Student: The target is the colicin E5 immunity protein: MNTRVDRNKRYENFILFFELDGNSVMKLSSSAAIDVCKECTRREMYVWRIEGGIWHNPGFEARIDCIWDSCFNPKSNSNPSLEYNNRLAEEFVKEEMDSYDVFIVTIYKENLS

The starting minibinder is: QRYEEGELPESFDLETAIAIRMAIQAAREAGDKAEARRLIIELFAFVRQQMGTDDISIEFFPERAALLLEPEDKEIYIDLTPQ

Predicted starting complex, target first:
């Protein structure tokens, strides 16, 4: 049983993002990426970055015009609400999915070291 | 990110990778989407052959003429511009 993200797979099931620790590495379909953004709100996690491109199974063509960065700054006293932030990320995927079919989602993690 | 900077093997045939990247660009400039896709798949297969593993994430950045390879927990950046 593989307990790590398969580097050569585009995942359709958003639940695996959380079960396999897909943060910043898992390639997701557009529908899975949207569902990850929604689930992040339920789990009280900030979506921090989305990178998108074209899937050439197996492999990823990254596009620089398909990058979304959150305004969330852990040192700031003025951050967007988690719900608003993650809705912007979700809307970004919805806008870009007409052109691109693979997305990588990065979630903010507090400093653990 | 837990990825460390890796190194490209000395045996890696960079000249061939650059040539494939230039062919991809030419196909796109000619509007030949099917050929561009075929060549991108060829580039990925070539890289896997040169690295000696299929267990590697390959990201191609056409606008930067670059590849990012993620073997295990390392990252290798490859500049595909001609010297």
């Amino acid at each position: 049983m593989n307990t790590r993200v398969d580097r050569n797979k585009r995942y359709e099931n958003f639940i695996l993002f959380f079960e396999l620790d897909g943060n910043s590495v898992m390639k997701l379909s557009s529908s899975a990426a949207i569902d990850v953004c929604k689930e992040c709100t339920r789990r009280e996690m900030y979506v921090w970055r989305i990178e998108g491109g074209i899937w050439h199974n197996p492999g990823f063509e990254a596009r620089i015009d398909c990058i979304w960065d959150s305004c969330f700054n852990p040192k700031s006293n003025s951050n967007p609400s988690l719900e608003y932030n993650n809705r912007l990320a979700e809307e970004f995927v919805k806008e870009e999915m007409d052109s691109y079919d693979v997305f990588i989602v990065t979630i903010y993690k507090e400093n653990l070291s | 990110q837990r990825y460390e900077e890796g190194e490209l093997p000395e045996s890696f045939d960079l000249e061939t990778a650059i040539a494939i990247r230039m062919a991809i660009q030419a196909a796109r400039e000619a509007g030949d989407k099917a050929e561009a896709r075929r060549l991108i798949i060829e580039l990925f297969a070539f890289v896997r052959q040169q690295m000696g593993t299929d267990d590697i994430s390959i990201e191609f950045f056409p606008e930067r003429a670059a590849l990012l390879l993620e073997p295990e927990d390392k990252e290798i950046y490859i500049d595909l511009t001609p010297q």

Tutor: All structures and binding outcomes here are computed predictions, not measurements.

Student: So if I introduce S57R, does binding go down?

Tutor: Yes, predicted binding drops sharply. The binder's strand residue Ser57 rests against target Arg7 and hydrogen-bonds to target Lys27. With arginine, no reliable complex emerges, perhaps because a long, positive side chain fits poorly between positive neighbours.

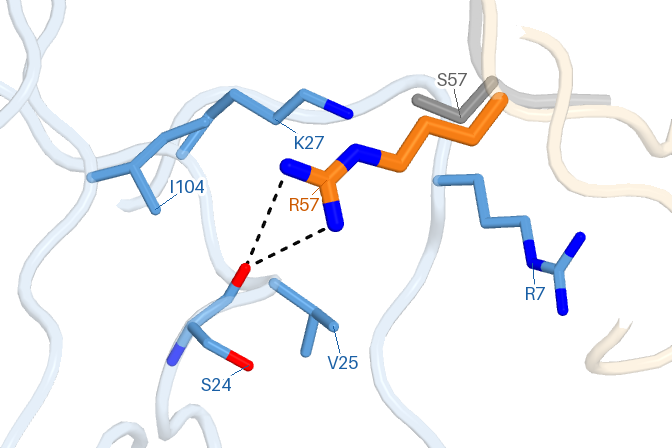
S57R beside target Arg7 and Lys27, with the old side chain gray, the new one orange and target residues blue. Throughout, dashed lines are the polar contacts of just the one model drawn; only those that persist from model to model count as bonds in the text.

Student: Do E59S and P62A reduce affinity?

Tutor: Yes, predicted affinity falls steeply. Binder Glu59, on the strand, lies against target Phe60, and binder Pro62, in the following loop, against target Glu61. The binder's placement becomes uncertain, and either edit could be responsible.

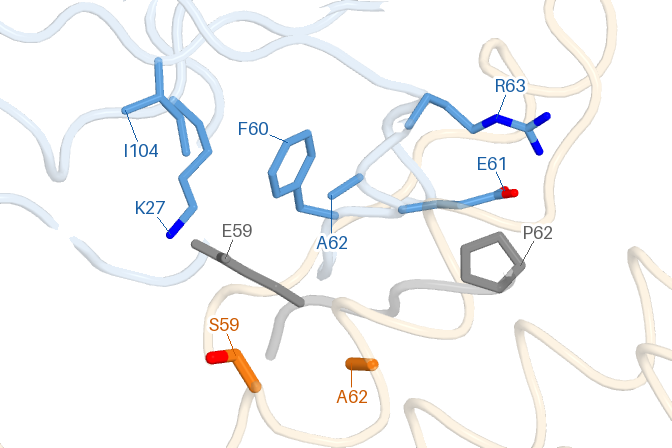
E59S and P62A overlaid on the parent's pose, near target Phe60 and Glu61.

Student: Will the target be bound less tightly after E63D?

Tutor: Yes, much less tightly, the model predicts. The binder's loop residue Glu63 touches target Ile64 and forms a salt bridge with target Arg63. Aspartate keeps the charge but yields no dependable arrangement, suggesting that reach matters.

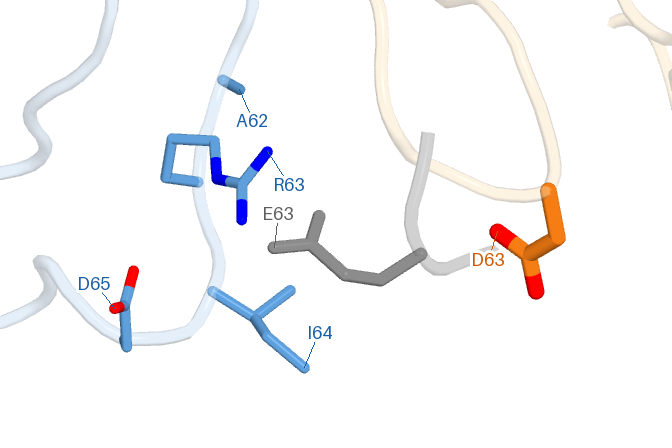
E63D overlaid on the parent's pose, near target Arg63 and Ile64.

Student: If I introduce F44W and R64Y, does binding go down?

Tutor: Yes, computed binding plunges. The binder's Phe44, on its second helix, sits against target His56 and Gly59, while its loop residue Arg64 grazes target Ile64. Tryptophan may be too bulky, but there is no trustworthy complex to inspect.

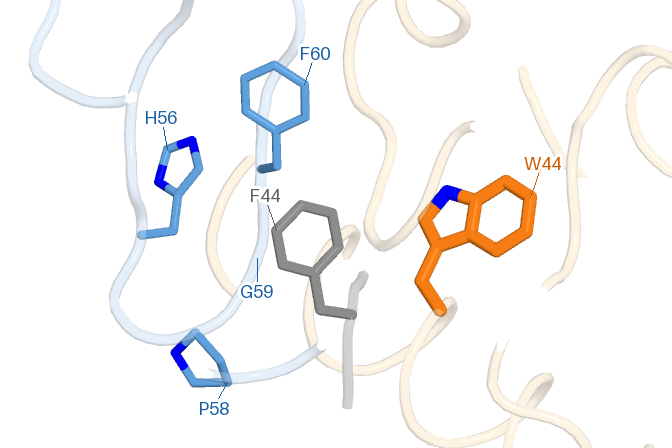
F44W near target His56 and Gly59.

Student: Do I58Y and F60R reduce affinity?

Tutor: Yes, predicted affinity decreases greatly, with no clear docking position. Binder Ile58 and Phe60 pair backbone to backbone with the target strand bearing Phe60 and Ala62. Side chains don't make those bonds, but changing them might unsettle the binder's strand.

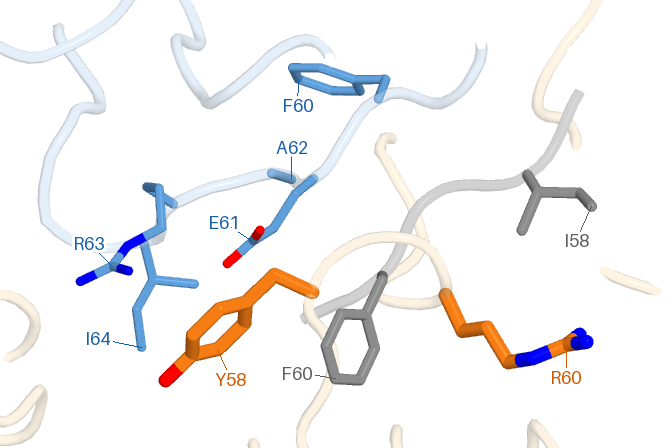
I58Y and F60R near target Phe60, Glu61 and Ala62.

Student: Is the target bound less tightly after I56F and S57A?

Tutor: Yes, far less tightly in the prediction, which finds no settled complex. The binder's loop residue Ile56 only brushes target Arg7 and Asn8, and alanine cannot make serine's hydrogen bond to target Lys27. The two effects can't be separated.

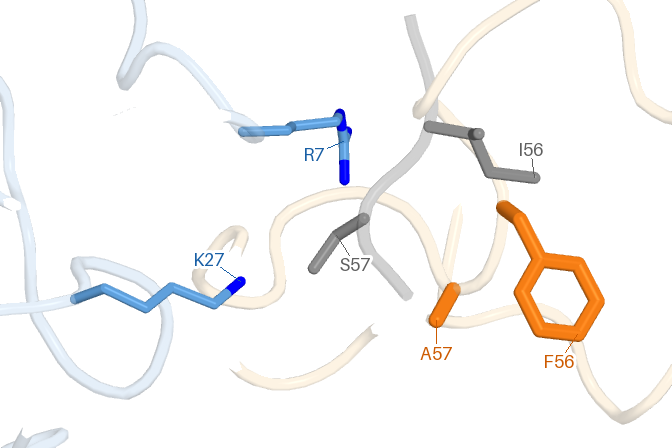
I56F and S57A overlaid on the parent's pose, near target Arg7 and Lys27.

Student: With F44Q and S57Q, does binding go down?

Tutor: Yes, modelled binding drops heavily and the docking becomes unreliable. The binder gives up its ring against target His56 and gains length beside target Arg7. Either could hurt.

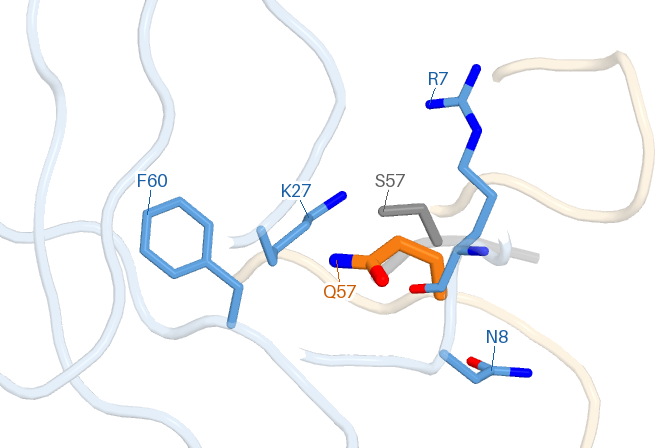
S57Q near target Arg7 and Lys27.

Student: Does A66P reduce affinity?

Tutor: Yes, predicted affinity decreases. Neither residue, on the binder's second strand, steadily contacts the target, but binder Arg37 loses hydrogen bonds to target Trp55 and His56. Proline lacks a backbone NH and may distort the sheet, acting indirectly.

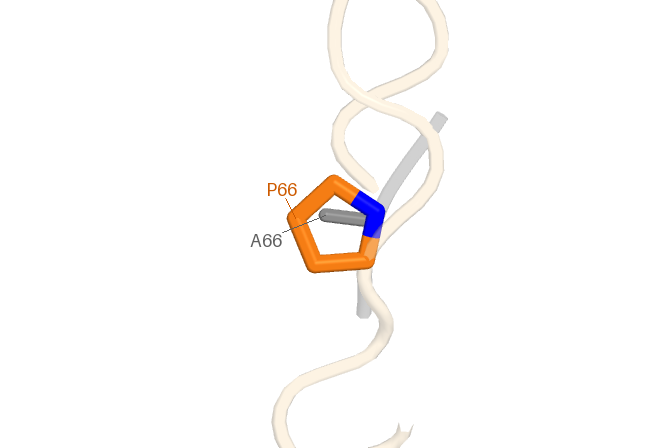
A66P, with no target residue close enough to draw.

Student: Will the target be bound less tightly after R37S and F61Y?

Tutor: No, more tightly by prediction, so both enter the parent sequence. On the binder's second helix, Ser37 merely skims target His56, giving up arginine's hydrogen bonds, while binder Tyr61 keeps the strand's contact with target Ala62. Binder Ile40 and Ile41 gain contacts with target Glu61 and His56, respectively. Snugger helix packing may outweigh losses elsewhere, though neither edit earns sole credit.

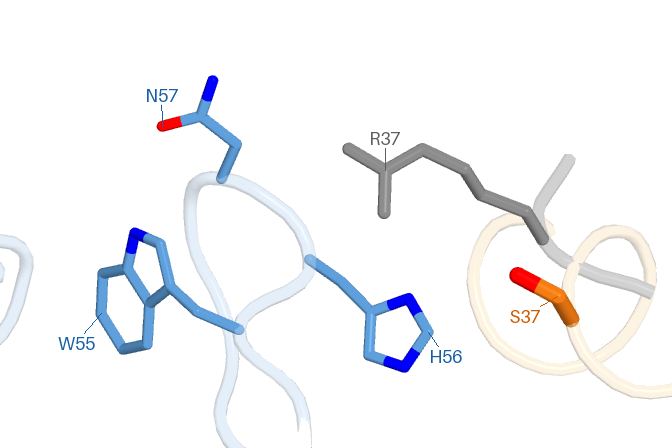
R37S near target Trp55 and His56.

Student: If I add I56Y and P71Q, does binding go down?

Tutor: Yes, it is predicted to drop. In the binder's loops, position 56 still just grazes target Asn8, and 71 still has no steady partner. The cost may lie nearby: binder Ser57 loses a hydrogen bond to target Arg7's backbone, and binder Glu59 stops packing against target Lys27.

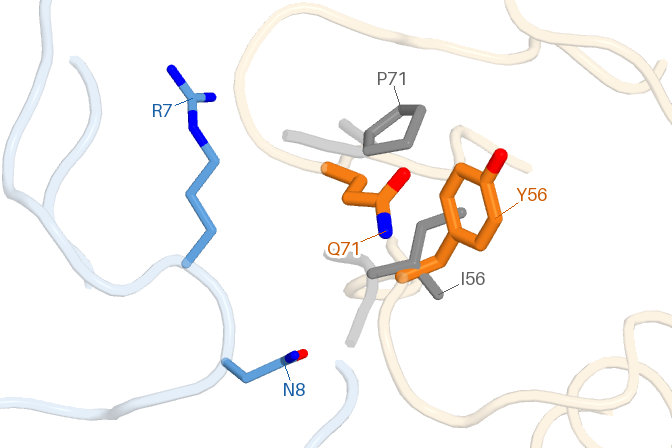
I56Y and P71Q with target Arg7 and Asn8.

Student: Do E72T and D73E reduce affinity?

Tutor: Yes, computed affinity falls sharply. Binder Glu72 brushes target Arg4, with which binder Asp73 forms a salt bridge. Both loop replacements only skim target Arg4 and Arg7, so losing the bridge and a negative charge probably hurts.

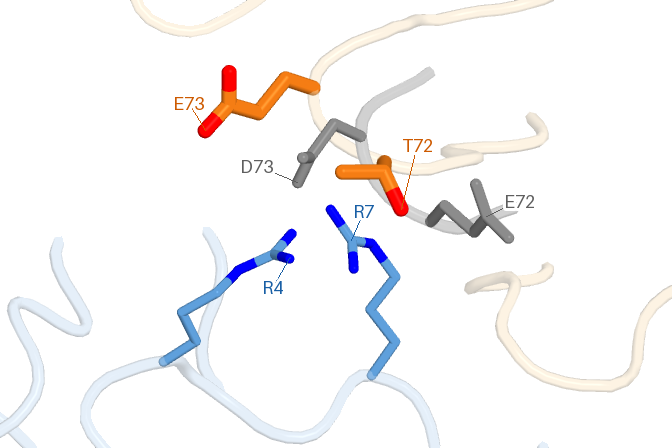
E72T and D73E near target Arg4 and Arg7.

Student: Will the target be bound less tightly after R28Y?

Tutor: No, tighter binding is predicted, and the edit joins the parent sequence. Arg28, on the binder's first helix, sits near target Arg63, also positive. Tyrosine removes that likely repulsion and hydrogen-bonds to target Glu61; both plausibly help.

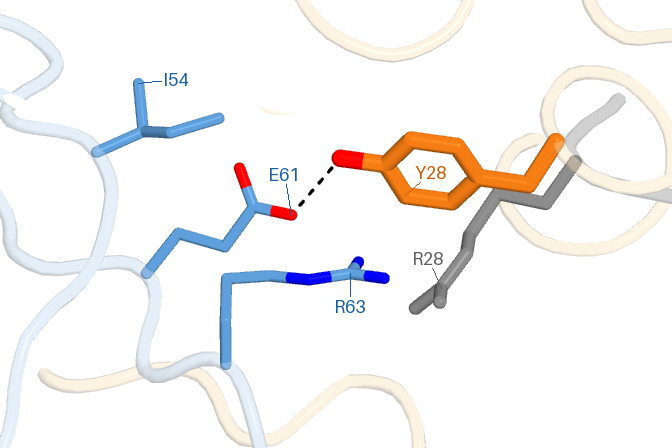
R28Y near target Glu61 and Arg63.

Student: If I introduce I40Q and I58V, does binding go down?

Tutor: Yes, predicted binding drops steeply, leaving no credible complex. Binder Ile40 nestles against target His56 and Glu61, and binder Ile58 pairs with target Phe60's backbone. Both edits trim hydrophobic surface, which may loosen the packing.

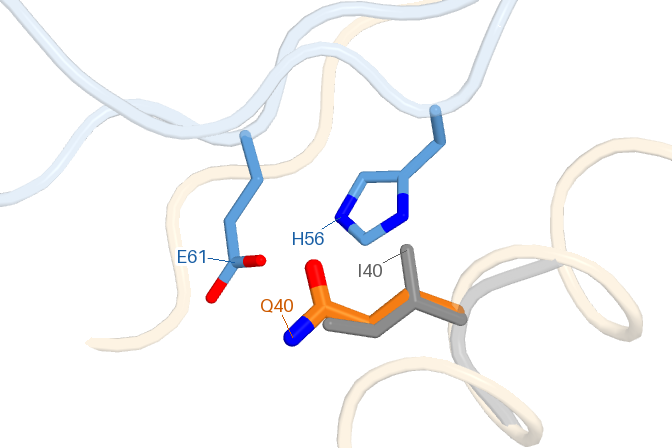
I40Q overlaid on the parent's pose, near target His56 and Glu61.

Student: Do Q1M and F60W reduce affinity?

Tutor: Yes, modelled affinity decreases greatly. Binder position 1 has no steady contact either way, while binder Trp60 keeps the backbone pairing and adds contact with target Glu61. Binder Ser57 and Glu63 lose hydrogen bonds to the target's backbone, but the contacts hardly explain so large a drop.

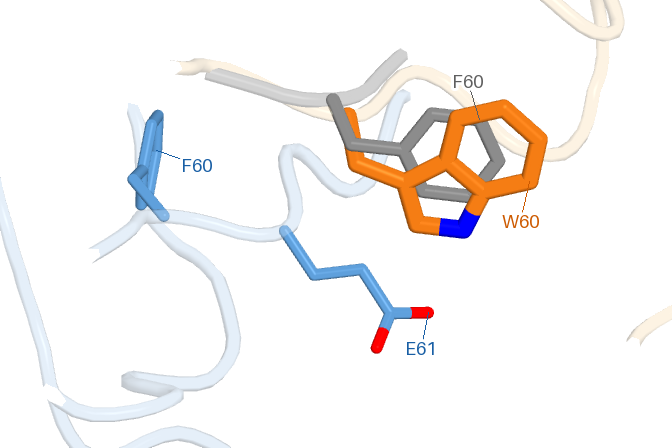
F60W near target Phe60 and Glu61.

Student: Is the target bound less tightly after S57G and E59S?

Tutor: No, more tightly in the model, so the parent sequence takes both. Binder Gly57 loses serine's hydrogen bond and packing with target Arg7. Binder Ser59 still touches target Phe60 but gives up glutamate's salt bridge to target Lys27, which now pairs with binder Glu70. Binder Ser37 also bonds to target His56, and binder Phe44 reaches target Phe60. Smaller side chains may allow this rearrangement. E59S fares badly alongside P62A, so context matters.

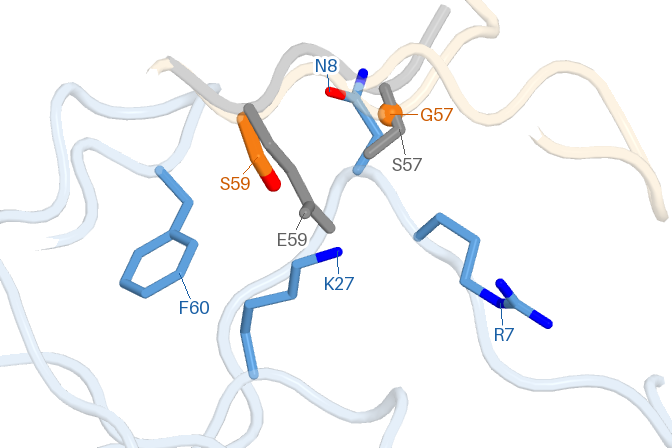
S57G and E59S near target Arg7, Lys27 and Phe60.

Student: With R48Q and E63D, does binding go down?

Tutor: Yes, expected binding drops. The binder's helix residue Arg48 leans on target Pro58, which glutamine scarcely reaches. Binder Asp63 holds on to target Ile64 but loses the salt bridge to target Arg63. Both replacements may be too short.

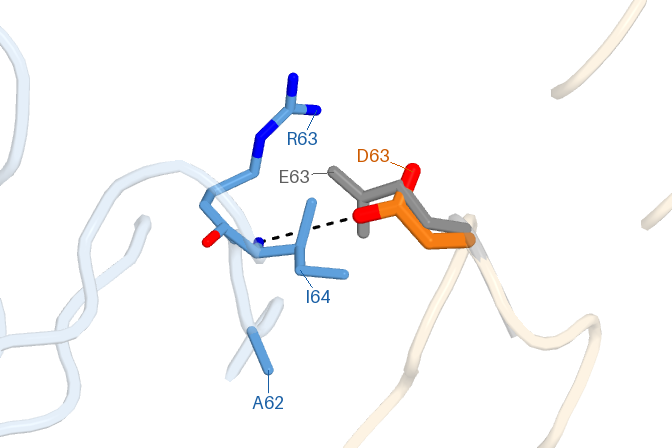
E63D near target Arg63 and Ile64.

Student: Does E70L reduce affinity?

Tutor: Yes, predicted affinity falls a long way. Glu70, on the binder's second strand, forms salt bridges with target Arg7 and Lys27. Leucine offers only a backbone hydrogen bond to that arginine, suggesting the negative charge is important.

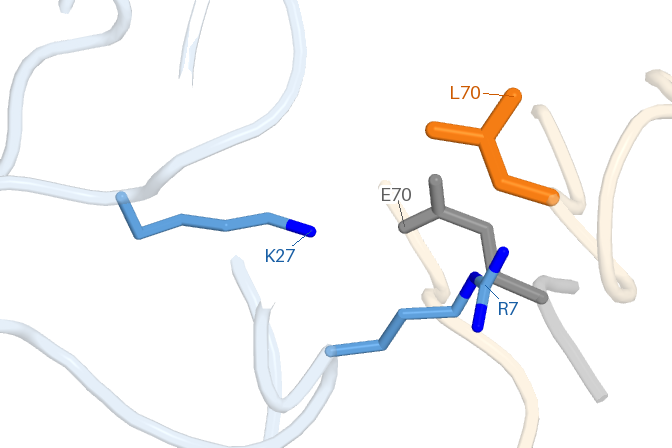
E70L near target Arg7 and Lys27.

Student: Which design is best overall?

Tutor: The one carrying R28Y, R37S, S57G, E59S and F61Y. It is predicted to bind far better than the start, with a confidently modelled interface: QRYEEGELPESFDLETAIAIRMAIQAAYEAGDKAEASRLIIELFAFVRQQMGTDDIGISFYPERAALLLEPEDKEIYIDLTPQ

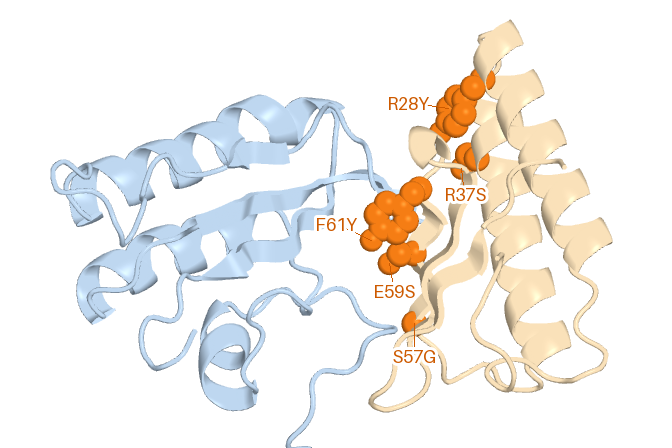
The final complex, with the target pale blue, the binder pale orange and side chains changed from the start as orange spheres.

Student: What does this target want from a binder?

Tutor: The predictions favor a strand whose positions 58 and 60 pair with the backbone of target Phe60 and Ala62, alongside hydrophobic binder residues Ile40, Ile41 and Phe44 around target His56. They favor acidic binder residues facing positive charges: Glu63, with its full reach, for target Arg63, Glu70 for target Arg7 and Lys27, and Asp73 for target Arg4.

Elsewhere on the binder, tyrosine beats arginine at 28, and small residues suit 37, 57 and 59, though that evidence comes from paired edits. The predictions argue against arginine at 57, aspartate at 63, proline at 66 and leucine at 70 and, less certainly, against bulkier rings at 44, 56 or 60.